Biochemist: What surface does the binder cover on this bacterial DUF6933 domain-containing protein? We start with a 63-residue minibinder.

Target: MILRLSAKLAHKLRVSPPSVLPLDINPFADWSAHLFTADRIQYILFTNTVCLYSAVMYGKGMTNDGAMISRMVSLLGEIMTDDGFRFHFERFVAPSAACVTLSKALNRAVTGSMSELVYQAQGHLVEGQLSPYDTSFRLNTIPMGQLKYASPKEVFGELKPGDKDASNQPSEVKR

Starting binder: MLKKFKVEFHVNGKVVKFTIDVDVDEIKENPSLIFTVFIDHLEKEFGVKVEDNDRPDVDFEMV

Structural biologist: Mainly the target helix running through R108, S115 and Y119, plus the strand around H34 and a patch at K8. All structures and outcomes here are model predictions, plausible but untested by experiment.

Biochemist: What does P56E do in the binder's loop?

Structural biologist: P56 only grazes target T111. The design underperforms the baseline in silico. Glutamate forms a salt bridge with target R108 and a backbone hydrogen bond to T111, but binder S32, D54 and D57 lose hydrogen bonds. Proline's rigidity may help hold the loop in place.

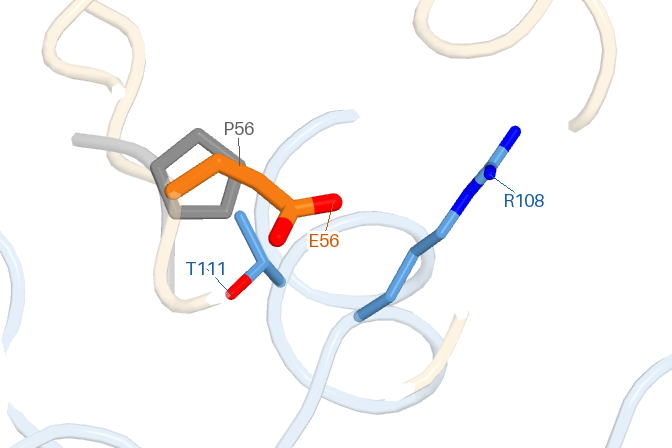
P56E beside target R108 and T111, with the old side chain gray, the new one orange and target residues blue. The close-ups each come from a single predicted structure, whose polar contacts are dashed; the description keeps to bonds found in a majority of the models.

Biochemist: And F35I?

Structural biologist: F35, on the binder's second helix, rests against target R108, T111, G112 and S115. In silico, isoleucine underperforms badly, with no reliable bound structure. It probably cannot cover the flat patch around that glycine as a ring does.

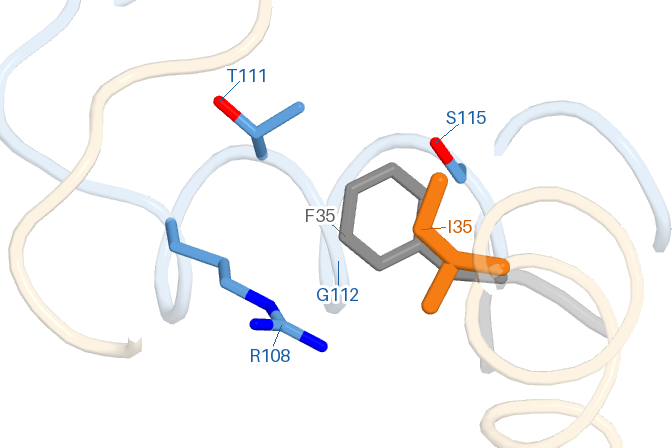
F35I with target R108, T111, G112 and S115.

Biochemist: What about P31W/E51Q/N53Q/D59Q?

Structural biologist: Loop residue P31 contacts target E116, E51 brushes R108, N53 has no stable partner, and strand residue D59 pairs with target K8. This design greatly underperforms in silico and has no dependable pose. Tryptophan's bulk or the missing charge could be responsible.

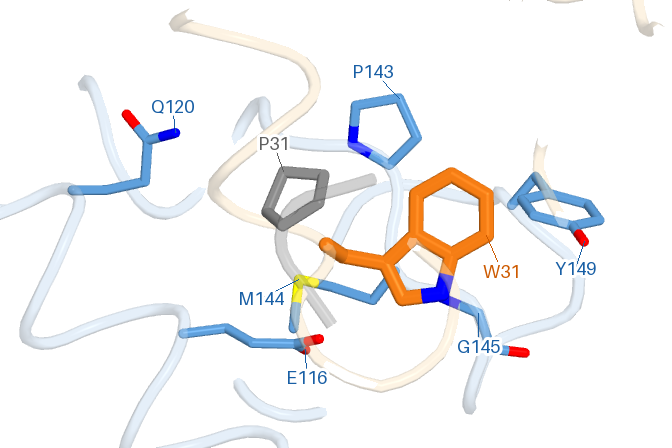
P31W near target E116, M144 and Y149.

Biochemist: How does D52S/F60I/E61R fare?

Structural biologist: D52 bonds backbone to backbone with target R108. On the binder's third strand, F60 lies against target S115, V118 and Y119, and E61 hydrogen-bonds to the D39 backbone. The combination underperforms severely in silico. Its placement is uncertain; losing the ring is one plausible cause.

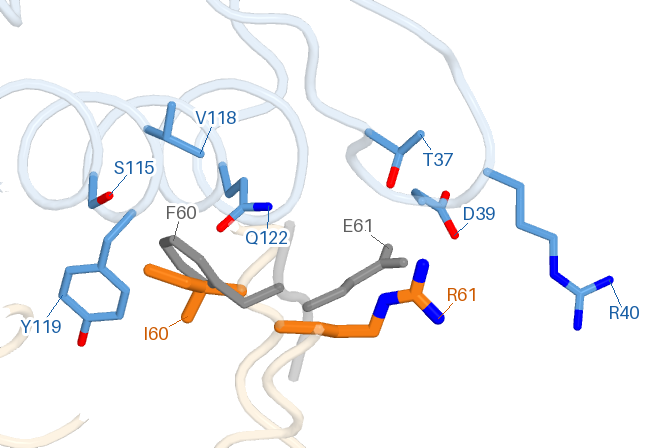
F60I/E61R near target D39, R40, V118 and Y119.

Biochemist: Does E51H alone matter?

Structural biologist: Loop residue E51 scarcely reaches target R108. The design matches the baseline in silico and is not adopted. Histidine is equally peripheral, suggesting this charge matters little, though binder S32 loses its bond to target E116.

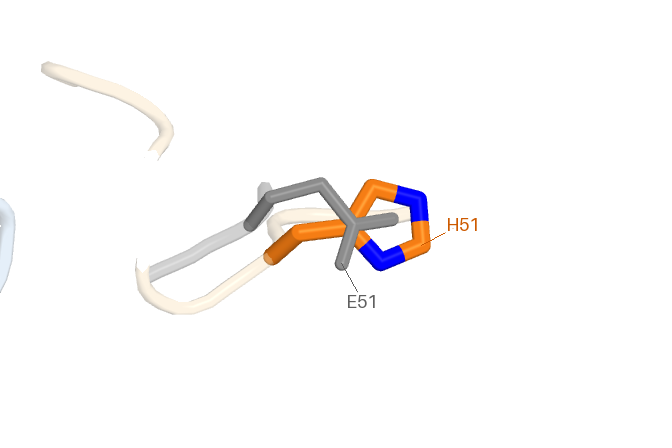
E51H, with no target residue near enough to draw.

Biochemist: Then H10E/P31D/S32D/D59K?

Structural biologist: H10, on the first strand, skims target A7. P31 and the S32 backbone meet target E116, and D59 pairs with K8. In silico it underperforms by a wide margin, without a credible pose. Acids near E116 and a lysine facing K8 could both cause repulsion.

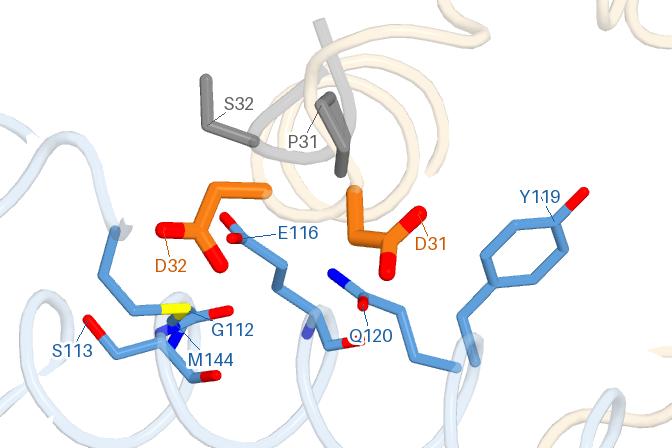
P31D/S32D overlaid on the baseline pose, near target G112, E116 and Y119.

Biochemist: What happens with P31G?

Structural biologist: It removes the proline resting on target E116. Performance in silico is essentially unchanged, so the baseline stays. Glycine grazes target Y149, and binder I27 and S32 lose contacts, but L33 moves against E116, perhaps compensating.

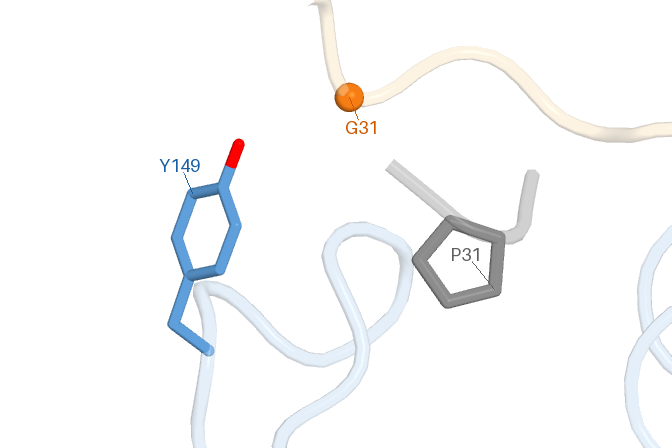
P31G near target Y149, with the old binder overlaid on the new pose.

Biochemist: And I27H, in the first helix?

Structural biologist: I27 leans on target Y119. Histidine underperforms heavily in silico, leaving no trustworthy complex. A polar ring may disturb hydrophobic packing there or within the binder itself.

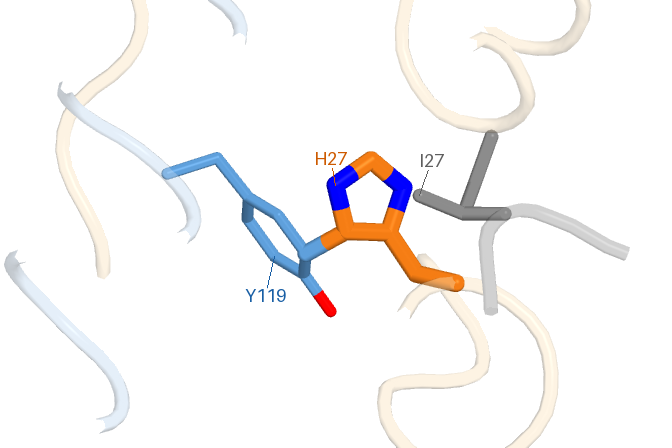
I27H beside target Y119.

Biochemist: What about S32G/N53D/R55D?

Structural biologist: The S32 backbone bonds to target E116, N53 has no lasting contact, and R55 lies along target V20, A105 and L106. This design outperforms in silico and becomes the baseline. G32 just brushes E116, D53 stays free, and D55 keeps only A105. A more acidic loop may suit target K104 and R108, though no substitution is isolated.

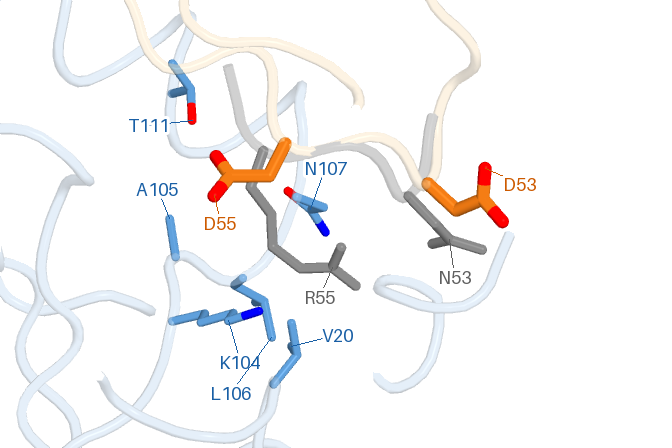
N53D/R55D near target K104, A105, L106 and N107.

Biochemist: And putting serine back, with G32S?

Structural biologist: G32 hardly touches target E116. The reversal outperforms the baseline in silico and is kept. Serine only grazes E116 and Q146, while binder H10 gains contact with target K8. Serine may steady the loop, and the previous gain evidently does not need glycine.

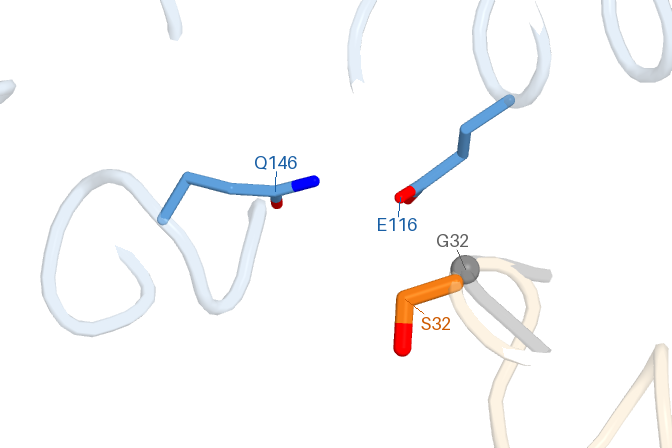
G32S near target E116 and Q146.

Biochemist: How about D57E/D59N/F60A?

Structural biologist: D57 hydrogen-bonds to the backbone of target A7 and K8, D59 pairs with K8, and F60 covers S115, V118 and Y119. In silico the design underperforms drastically, with no convincing placement. Altered reach, lost charge and a missing ring could each contribute.

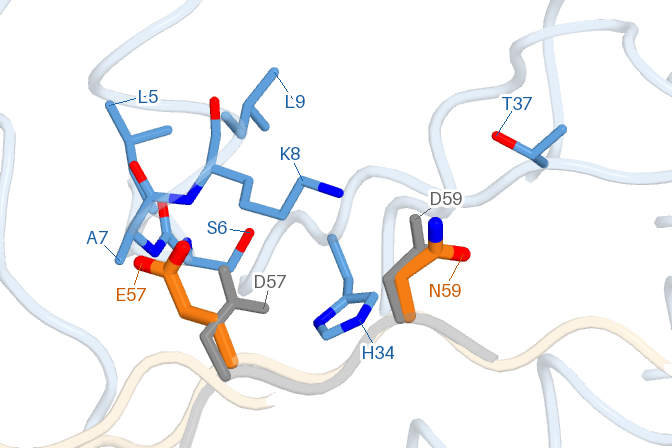
D57E/D59N overlaid on the baseline pose, near target S6, A7 and K8.

Biochemist: What does L2E/P31N/S32K/D54T do?

Structural biologist: L2, on the first strand, has no steady partner. P31 contacts target E116, S32 skims E116 and Q146, and D54 bonds to the R108 backbone. The set outperforms in silico, giving a new baseline. T54 keeps that bond, E2 stays free, and N31 and K32 touch only lightly. Binder L33 now nestles against target E116 and Q146, and the I34 backbone bonds to E116, although H10, I27 and F35 shed contacts. The loop may sit better, but credit belongs to the group.

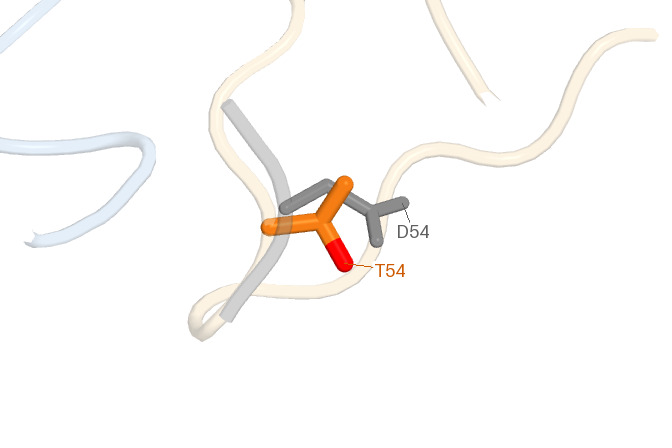
D54T, with no target residue within drawing range.

Biochemist: And F35M?

Structural biologist: F35 now covers target R108, G112 and S115. Methionine underperforms sharply in silico. It retains G112 and S115 but misses R108, which also loses its bonds to binder E43 and D52. Taken with isoleucine, this suggests that hydrophobicity alone is not enough and the ring helps position R108.

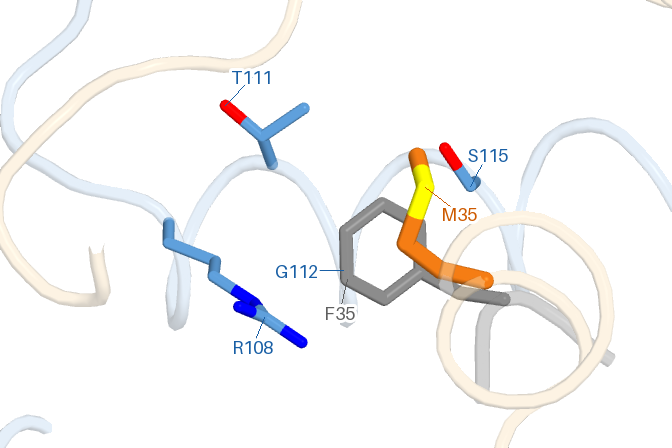
F35M with target R108, T111, G112 and S115.

Biochemist: What about V24M/I34R/D52I?

Structural biologist: On the binder's helices, V24 grazes target Y119, while I34 presses against it and bonds to E116. D52 holds the R108 backbone. The design strongly underperforms in silico, and its pose is unresolved. Arginine may fit poorly in the hydrophobic site, though the other substitutions could contribute.

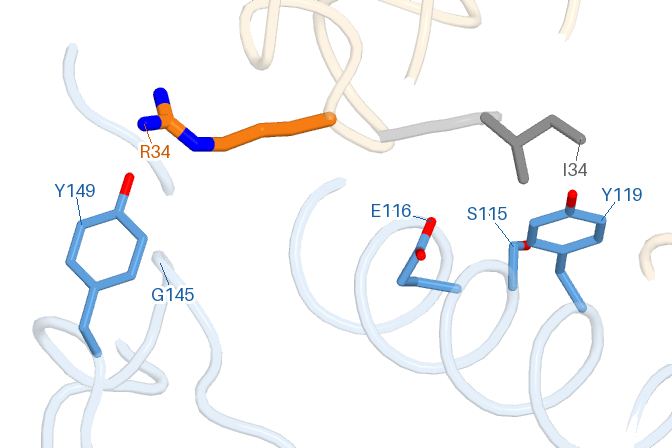
I34R overlaid on the baseline pose, near target S115, E116 and Y119.

Biochemist: And E8R/I34D/D55E?

Structural biologist: Binder E8, on the first strand, pairs with target K8. I34 meets target E116 and Y119, and D55 touches A105 and hydrogen-bonds to T111. In silico this underperforms enormously, yielding no reliable complex. Like charges would face both K8 and E116, a possible explanation.

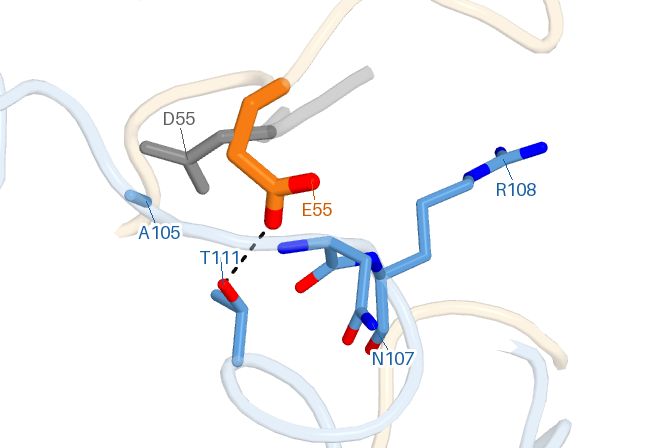
D55E near target A105, R108 and T111.

Biochemist: How does F5Y/D52Y/D53E/P56L do?

Structural biologist: F5, on the first strand, contacts target Y119. In the loop, D52 bonds to the R108 backbone, D53 skims L106 and N107, and P56 rests on T111. The design underperforms substantially in silico. Y52 adds a hydrogen bond to N107 and L56 reaches R108, but Y5 barely meets Y119 and E53 drifts free. Binder I39, E43 and T54 lose their hold on R108, which may outweigh the gains.

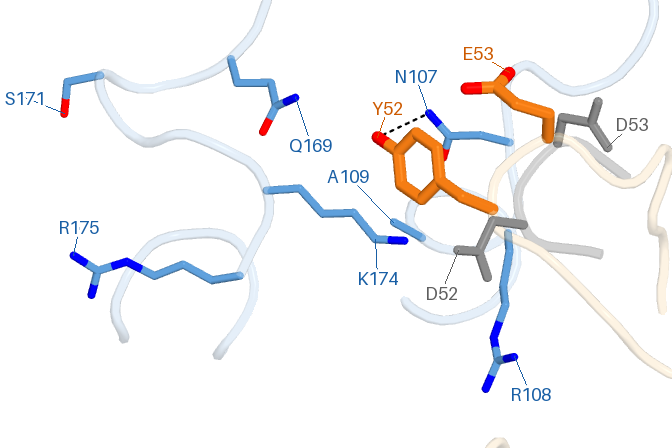
D52Y/D53E near target N107, R108 and A109.

Biochemist: And V58T?

Structural biologist: V58, on the third strand, bonds through its backbone to target H34. Threonine underperforms dramatically in silico, with no dependable pose. That bond does not explain it, since threonine could make it too; perhaps the hydroxyl lands somewhere that favors a methyl.

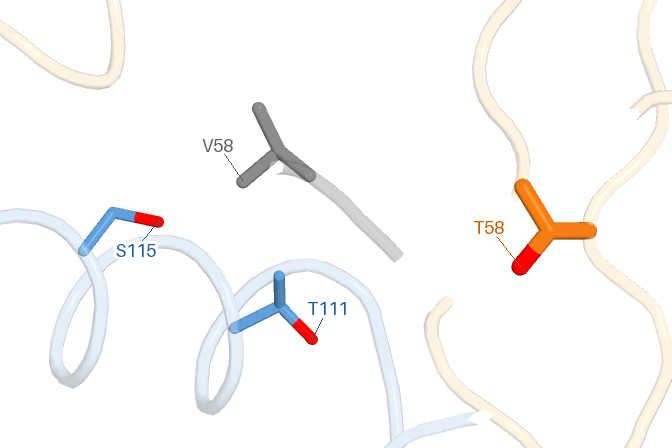
V58T overlaid on the baseline pose, near target T111 and S115.

Biochemist: Which design is best overall?

Structural biologist: The one carrying L2E/P31N/S32K/N53D/D54T/R55D. It far outperforms the start in silico, with a confidently predicted interface.

Its sequence: MEKKFKVEFHVNGKVVKFTIDVDVDEIKENNKLIFTVFIDHLEKEFGVKVEDDTDPDVDFEMV

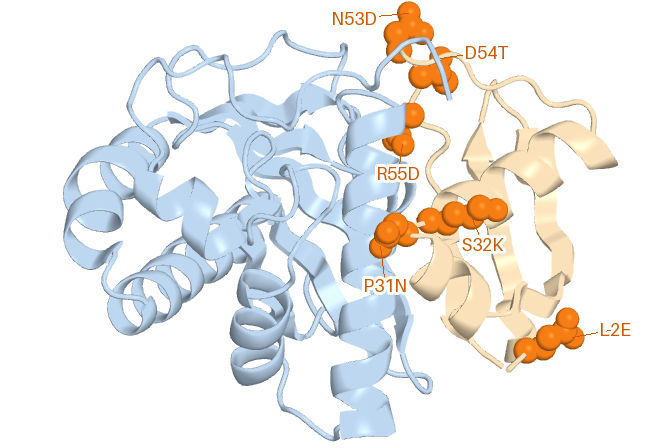
The final complex, with the target pale blue, the binder pale orange and side chains differing from the start as orange spheres.

Biochemist: So what does this target want from a binder?

Structural biologist: The predictions favor an aromatic ring at binder position 35, over target G112, and hydrophobic F5, I34 and F60 around target Y119. Target R108 is held by binder I39, acidic E43 and the backbone at 50, 52 and 54, in a loop that does best with D53, D55 and P56. Binder E8 and D59 supply acids for target K8, while D57, V58 and E61 hydrogen-bond to target A7, H34 and D39. Binder positions 31 and 51 tolerate some change.

The clearest things to avoid are isoleucine or methionine at 35, histidine at 27, threonine at 58 and glutamate at 56. Combined substitutions also argue, less firmly, against charging 34, shrinking 60 or placing positive residues opposite target K8. New contacts seem not to pay when they cost the backbone bonds to target R108.